User: What is the target, and what kind of site does it offer?

Model: It is a DUF721 domain-containing protein from a Gemmatimonadota bacterium, possibly just one domain of it. The site is mostly helical, mixing hydrophobic and charged side chains. Every structure and binding effect described here is computed rather than measured.

User: The target sequence is: MGDVLSRFLNRSGLAAKVEAASVVPEWPRLVGPQIAAVTEPIRVSDGTLFVAVNTSAWIMELNLMKGELMRYLNAGKRAGRIEQIVFVMRS

The starting binder, a nanobody, is: QVQLQESGGGSVQAGGSLRLSCVASGSLSSTNTTDWYRQAPGKQRELVAGILSLGFTKYGDFVKGRFTISRDNAKNTVYLQMDSLKPEDTAVYYCAASEFIGGKEIDEYWGHGTQVTVSS

Folding the sequences together gives this model.
């Protein structure tokens, strides 16, 4: 059962989508407590991670740090990589 | 061209402490990260700690509060204070720095590593 399911997931590209989505629950570990405290990951869609942010000032700072953050999000991954981060204001 | 030099490694008994230093020999861009990695023989390299451009920090899960990364910009130095050391922490520790412009990584630098050995 597990071997057949794993092969299907890999052939359909679903394993990569599952891996990419795993950054949402892992966000605090991947970016550290200070960034996690002012952000909330929402979802991953087509390689883009959407993150809610408390203030526009934080959005400006985090946008300058996108490369740094993506480096940590993608470390050690060959599939399921995050291609872009979009920061949005928390409603 | 930036060169990184680690120091502060050595041998210590379990429960002891070491402070690693990573000195940069040139100027890094204002947007940079400096990380400590480690690699034991036959194991994959793993992130120990990282310090980001605004001074934010992150740690590998195995650190569990035992290590602290810090930066002294006046000395172009990043430190890793390692407390409550365990034999499992035995590894070569590497300093690495990445520079960013416009949110994209443009350069990456690695030191040669410093050995940390923790005996029981």
């Amino acid at each position: 059962m597990g071997d057949v399911l794993s092969r299907f997931l890999n052939r359909s590209g679903l394993a990569a989508k599952v891996e990419a989505a795993s950054v949402v629950p892992e966000w605090p570990r991947l970016v550290g407590p200070q960034i996690a405290a002012v952000t909330e990951p929402i979802r991953v869609s087509d390689g883009t991670l959407f993150v809610a942010v408390n203030t526009s000032a934080w959005i400006m700072e985090l946008n300058l740090m996108k490369g740094e953050l993506m480096r940590y999000l993608n470390a050690g991954k060959r599939a399921g990589r995050i291609e872009q981060i979009v920061f949005v204001m928390r409603s | 061209q930036v060169q990184l030099q680690e120091s502060g490694g050595g041998s210590v008994q379990a429960g002891g402490s070491l402070r690693l230093s990573c000195v940069a020999s040139g100027s890094l861009s204002s947007t940079n990260t400096t990380d400590w990695y480690r690699q034991a023989p036959g194991k994959q390299r793993e992130l120990v700690a990282g310090i980001l451009s605004l001074g934010f920090t992150k740690y590998g899960d195995f650190v569990k509060g035992r290590f602290t990364i810090s930066r002294d910009n006046a000395k172009n130095t990043v430190y890793l204070q390692m407390d409550s050391l365990k034999p499992e922490d035995t590894a070569v520790y590497y300093c690495a720095a990445s520079e960013f412009i416009g949110g994209k990584e443009i350069d990456e630098y690695w030191g040669h590593g410093t050995q940390v050995t923790v005996s029981s």

How do they meet?

Model: In the model, the binder's CDR2 lies across the target's L30, V31, Q34, I35, W58, E61, M65, E68 and Y72, while CDR1 and CDR3 gather around G67, E68, R71 and Y72. Numbering is sequential along each chain rather than following an antibody scheme. Each variant is compared with the baseline, the best design so far.

User: Does F56V give the binder better affinity than the baseline has?

Model: No, predicted affinity is poorer. The binder's F56, in CDR2, rests against the target's Q34, I35, W58 and M65. Valine probably cannot cover this largely hydrophobic patch as the ring does, though the variant has no reliable pose to confirm that.

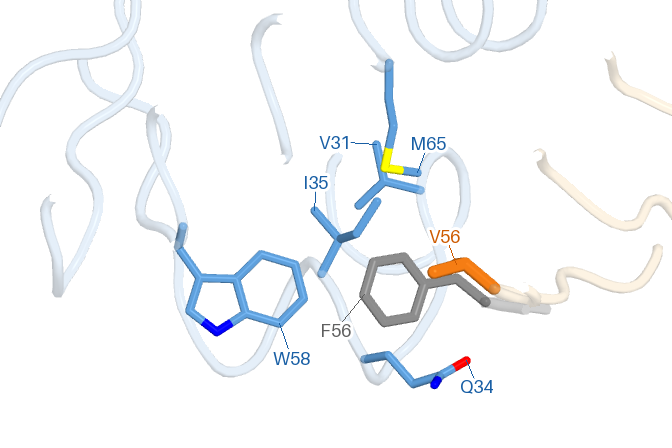
F56V beside the target's Q34, I35, W58 and M65, with the old side chain gray, the new one orange and target residues blue. In every panel, a dashed line is a polar contact in that particular model; only those that persist from model to model count as bonds in the text.

User: Is F100T tolerated without loss of affinity?

Model: No, the prediction is a loss. The binder's F100, in CDR3, lies over the target's G67, E68 and R71. Glycine leaves the helix surface open to a flat ring, which small, polar threonine would likely replace poorly. The new contacts are uncertain.

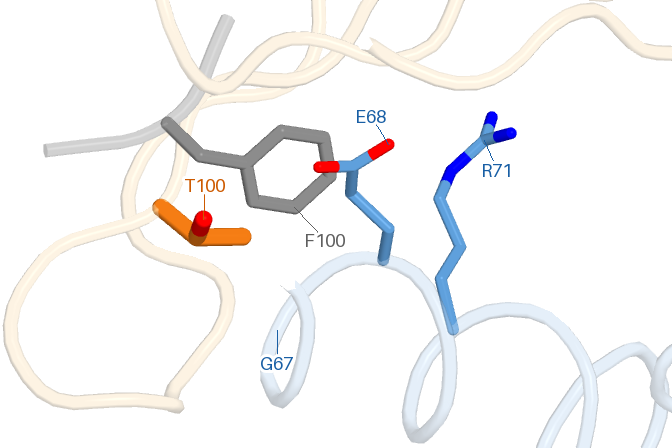
F100T with the target's G67, E68 and R71.

User: Should I prioritize L52V/S53N/F56L when choosing binders to make?

Model: No, predicted binding falls sharply. In the binder's CDR2, L52 meets the target's M65 and Y72, S53 hydrogen-bonds to E68, and F56 covers the patch around W58. Shrinking both hydrophobic residues while altering the polar one may undo the loop's fit, but without a trustworthy pose no single edit can be blamed.

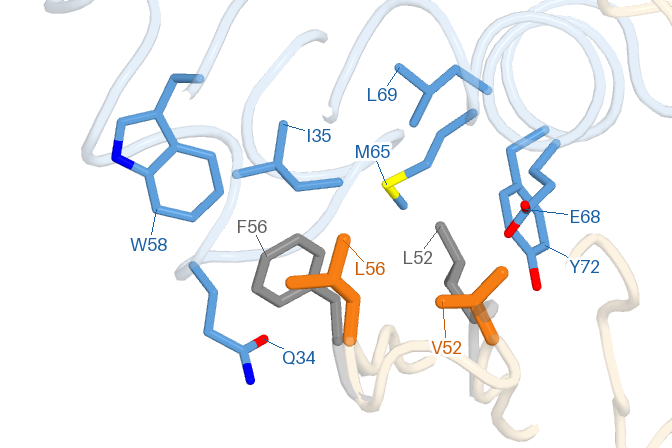
L52V and F56L laid onto the earlier design's pose, with the target's I35, W58, M65 and Y72.

User: What happens to binding with N32M/K58L?

Model: It is expected to weaken. The binder's N32, in CDR1, only grazes the target's E68. K58, in CDR2, hydrogen-bonds to the backbone of the target's L30 and leans on L30, V31 and Y72. Leucine cannot make that bond, but the variant's placement is unclear and either edit could be responsible.

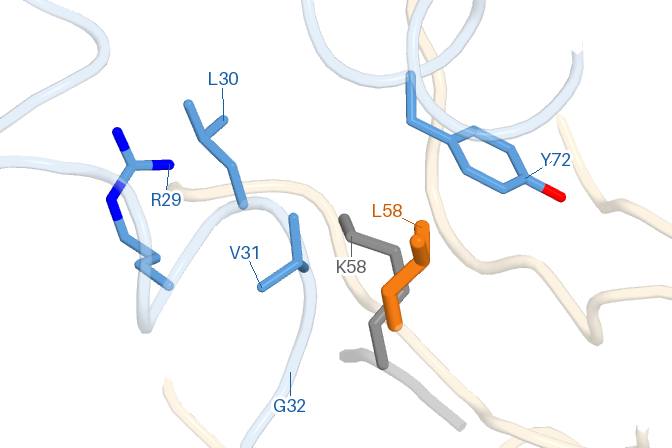
K58L near the target's L30, V31 and Y72.

User: In the model, does I51V tighten or loosen the complex?

Model: Neither, the modelled complex is about as tight as before. At this CDR2 position, both isoleucine and valine merely brush the target's Y72, so trimming a methyl group probably costs little. The starting design remains the baseline.

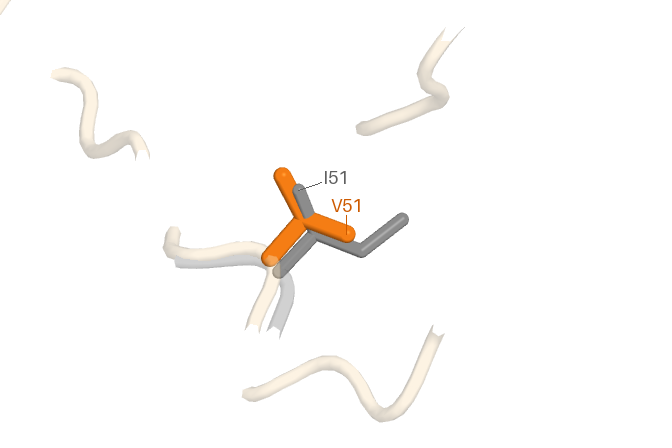
I51V, with no target residue close enough to be drawn.

User: Does D35Y strengthen or weaken the complex?

Model: It weakens the predicted complex greatly. The binder's D35, in CDR1, forms a salt bridge with the target's R71 and both hydrogen-bonds to and rests against Y72. Tyrosine removes the charge and adds bulk where a short carboxylate seems to fit well. No dependable pose emerges.

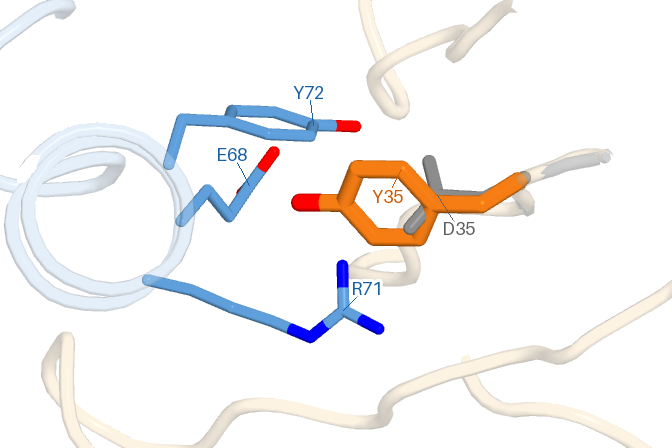
D35Y laid onto the earlier design's pose, with the target's E68, R71 and Y72.

User: Does L52W/K58H/F100M improve on the baseline's affinity?

Model: No, computed affinity is poorer. Tryptophan may crowd the target's M65 and Y72, histidine may miss the L30 backbone that lysine reaches, and methionine gives up the ring over G67. These remain guesses, since the edits come together and the binding geometry is unresolved.

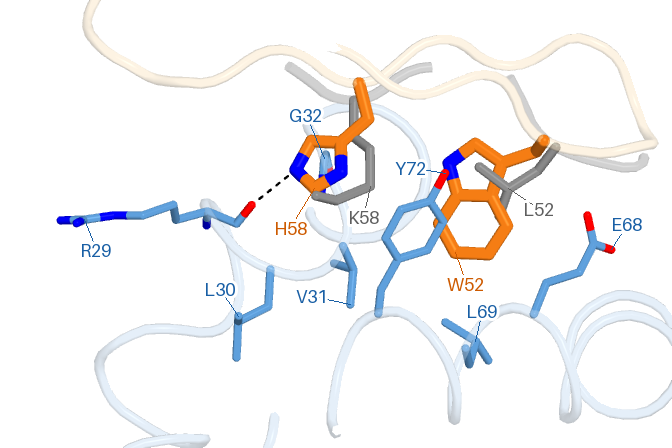
L52W and K58H with the target's L30, V31, E68, L69 and Y72.

User: Is G103T/D107G tolerated?

Model: Yes, and predicted affinity even improves, so this becomes the baseline. Both edits are in CDR3. The binder's G103 makes a backbone hydrogen bond with the target's G67, whereas T103 instead settles against K66 and M70, plausibly adding nonpolar contact. Position 107 has no lasting target contact either way, and this variant alone cannot divide the credit.

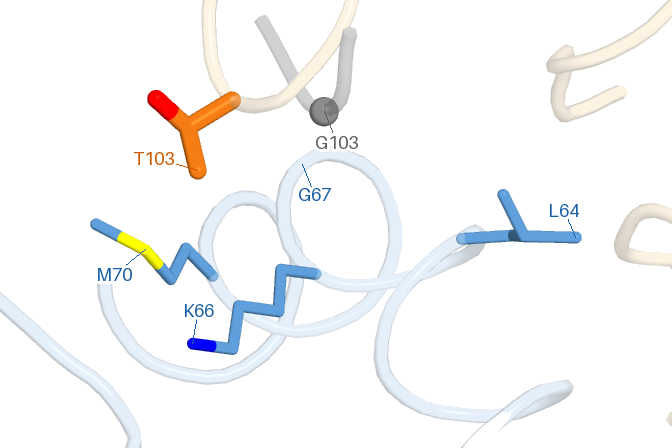
G103T with the target's K66, G67 and M70.

User: Should I prioritize T34S/K58N/T103G?

Model: No, predicted binding falls. The binder's position 34, in CDR1, has no steady contact before or after. N58 keeps the bond to the target's L30 backbone but loses lysine's packing, and G103 trades K66 and M70 for the G67 backbone bond.

Elsewhere, the binder's E105 gains a salt bridge with R71, while its Y37, L54 and T57 lose interactions with the target's R71, E61 and Q34, respectively. The losses apparently outweigh the gains.

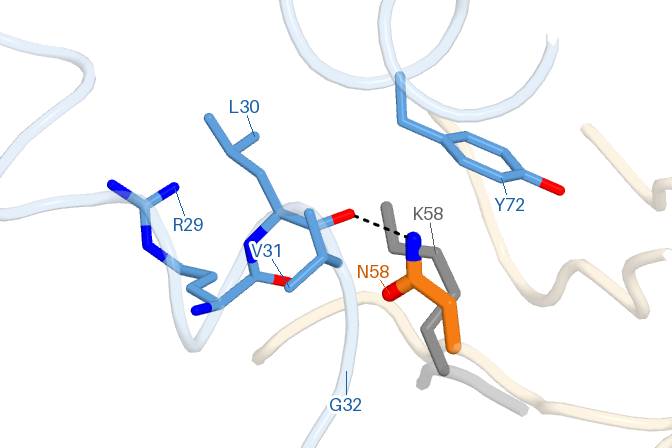
K58N with the target's L30, V31 and Y72.

User: What happens with K58N alone?

Model: Binding gets weaker in the prediction. Asparagine still bonds to the target's L30 backbone, but no longer packs against L30, V31 or Y72. The binder's T33 also loses Y72, and its T57 loses a hydrogen bond to Q34. On this baseline, lysine's long carbon chain seems to supply useful contact.

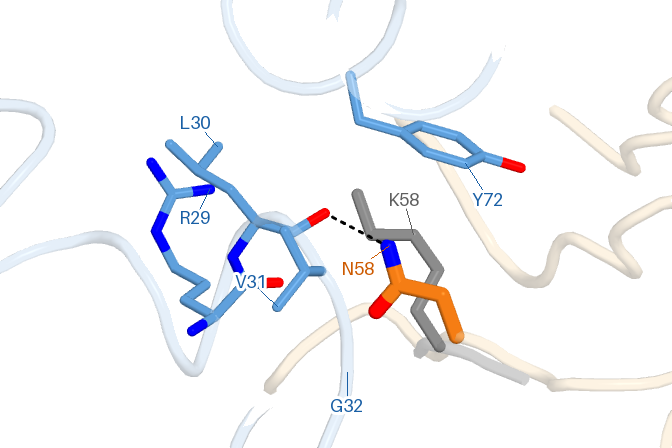
K58N beside the target's L30, V31 and Y72.

User: Does K58N/T103G tighten or loosen the modelled complex?

Model: It loosens it greatly. The losses seen with K58N recur, and the binder's G103 only skims the target's G67 and M70. The drop exceeds that of K58N alone, suggesting that threonine at 103 helps here. The contacts do not clearly explain why adding T34S made this pair less costly.

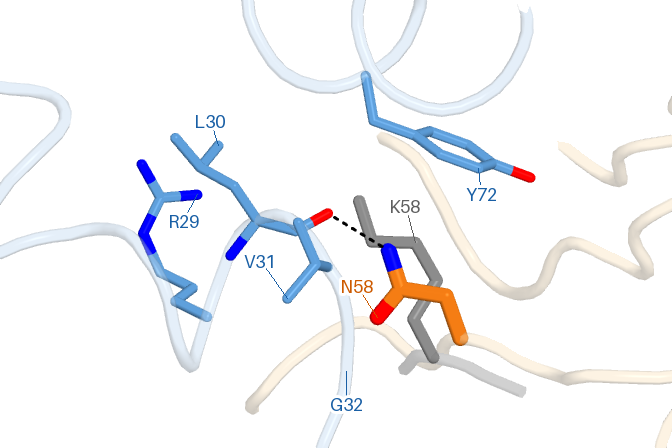
K58N with the target's R29, L30, V31, G32 and Y72.

User: Does L52M/L54Q/G55K strengthen or weaken the complex?

Model: It strengthens the predicted complex and becomes the baseline. All three edits are in CDR2. The binder's M52 keeps leucine's contacts with the target's M65 and Y72 and adds V31, E68 and L69, as a longer, flexible side chain can. Where G55 hardly reaches Q34, K55 forms a salt bridge with E61.

Q54 gives up leucine's packing on E61 and M65, while the binder's F56 picks up E61 and its T103 slips from K66. The added packing and charge pairing may both contribute.

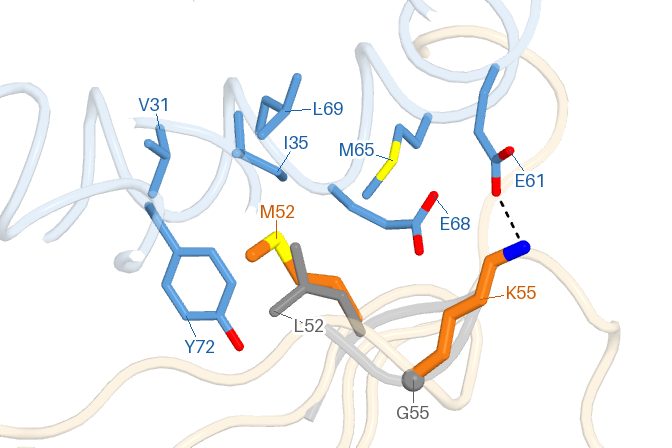
L52M and G55K with the target's V31, E61, M65, E68, L69 and Y72.

User: Does M52L/T103G give better affinity than this baseline?

Model: No, predicted affinity is poorer. The binder's L52 retreats to the target's M65 and Y72. T103 now touches the target only lightly, as does its glycine replacement, so losing methionine's reach is the likelier cause, though neither edit is isolated.

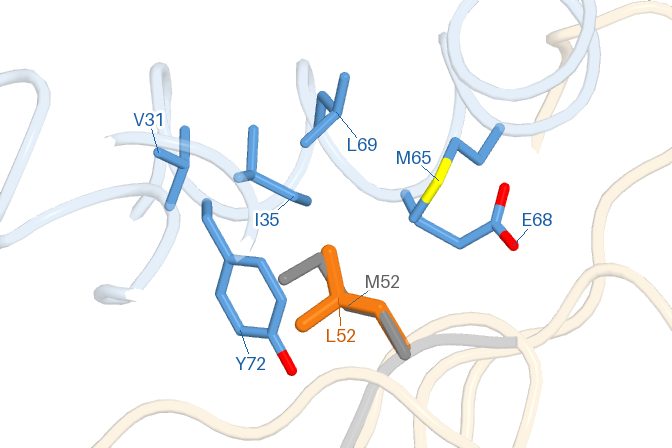
M52L with the target's V31, M65, E68, L69 and Y72.

User: Is K58M tolerated?

Model: Yes, with predicted affinity about unchanged, so the baseline stays. Methionine keeps lysine's packing on the target's L30 and Y72 but loses the backbone bond. The binder's T57 lets go of Q34, while its G102 gains a backbone bond with G67 and T103 regains K66. These changes may roughly cancel.

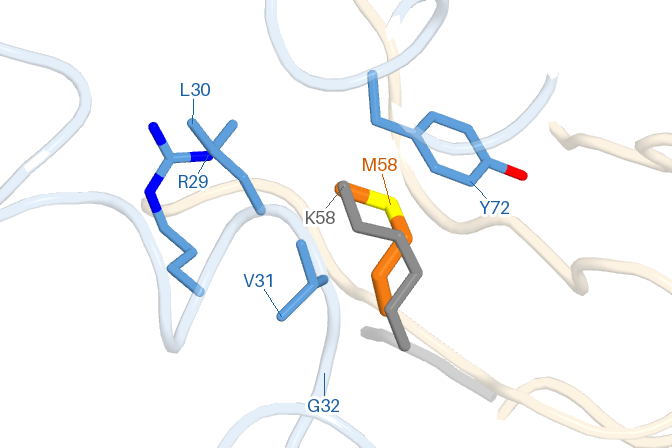
K58M near the target's L30, V31 and Y72.

User: Should I prioritize F56K/E105D?

Model: No, expected binding drops steeply. The binder's E105, in CDR3, has no steady target contact, whereas F56 covers the target's Q34, I35, W58, E61 and M65. Putting a charge on that largely hydrophobic patch is the likelier problem, consistent with F56V, but the variant cannot be placed reliably.

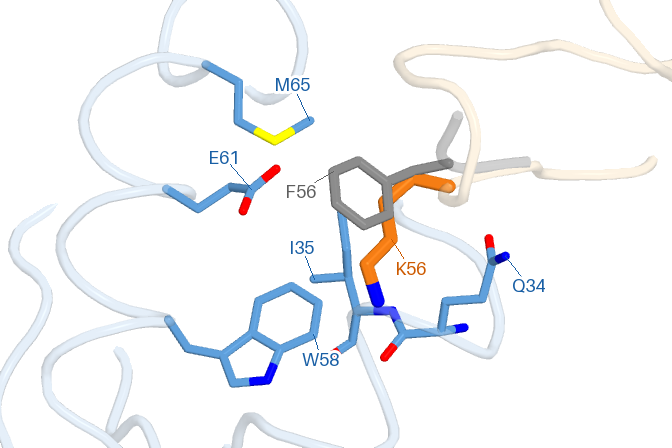
F56K laid onto the earlier design's pose, with the target's Q34, I35, W58, E61 and M65.

User: What happens if we go with K58N on this baseline?

Model: Predicted binding improves, and the edit is kept. The binder's N58 loses packing on the target's L30 but holds its backbone bond and, this time, the Y72 contact. The binder's T33 and T57 keep their contacts, and its G102 gains a backbone bond with G67.

The same edit was unfavorable before L52M/L54Q/G55K. Perhaps M52, which now covers the target's V31, makes lysine's length less necessary.

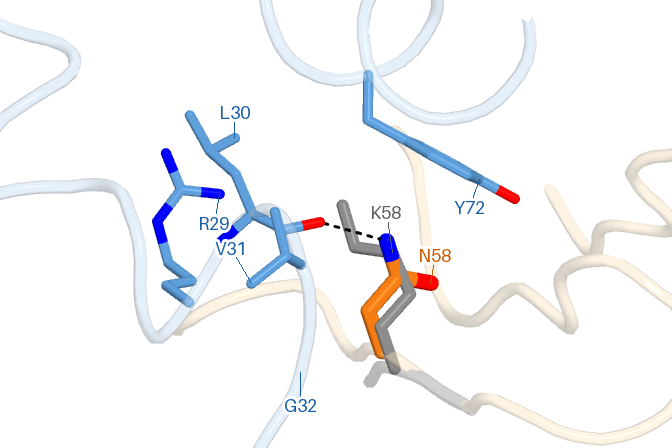
K58N among the target's L30, V31 and Y72.

User: Which design is best overall?

Model: The one carrying L52M/L54Q/G55K/K58N/G103T/D107G. It is predicted to bind far better than the start, with moderate confidence in its interface.

Its sequence is: QVQLQESGGGSVQAGGSLRLSCVASGSLSSTNTTDWYRQAPGKQRELVAGIMSQKFTNYGDFVKGRFTISRDNAKNTVYLQMDSLKPEDTAVYYCAASEFIGTKEIGEYWGHGTQVTVSS

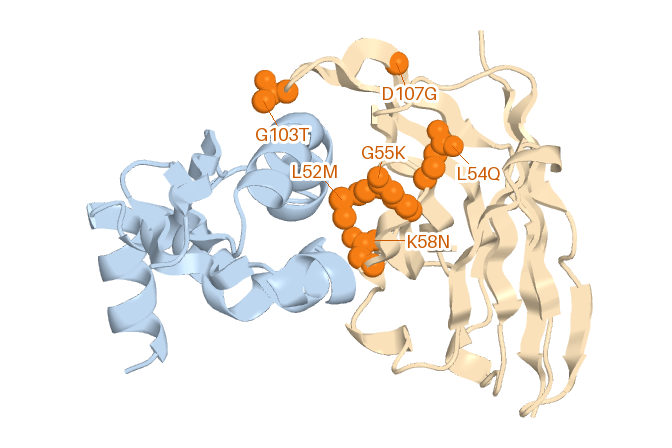
The whole final complex, with the target pale blue, the binder pale orange and side chains that differ from the start as orange spheres.

User: What does this target want from a binder?

Model: The predictions favor aromatic rings at the binder's 56, over the target's I35, W58 and M65, and at 100, over G67, E68 and R71. They also favor aspartate at 35, facing R71 and Y72. The binder's S53 hydrogen-bonds to E68 in both the starting and final models.

Flexible methionine at the binder's 52, lysine at 55 opposite the target's E61, and threonine at 103 near M70 look helpful, though each arrived with other edits. Position 58 depends on context, with asparagine bonding to the target's L30 backbone favored only after the other CDR2 edits.

The predictions argue against shrinking the binder's 56 or 100, putting bulk at 35 and, less directly, placing a charge at 56.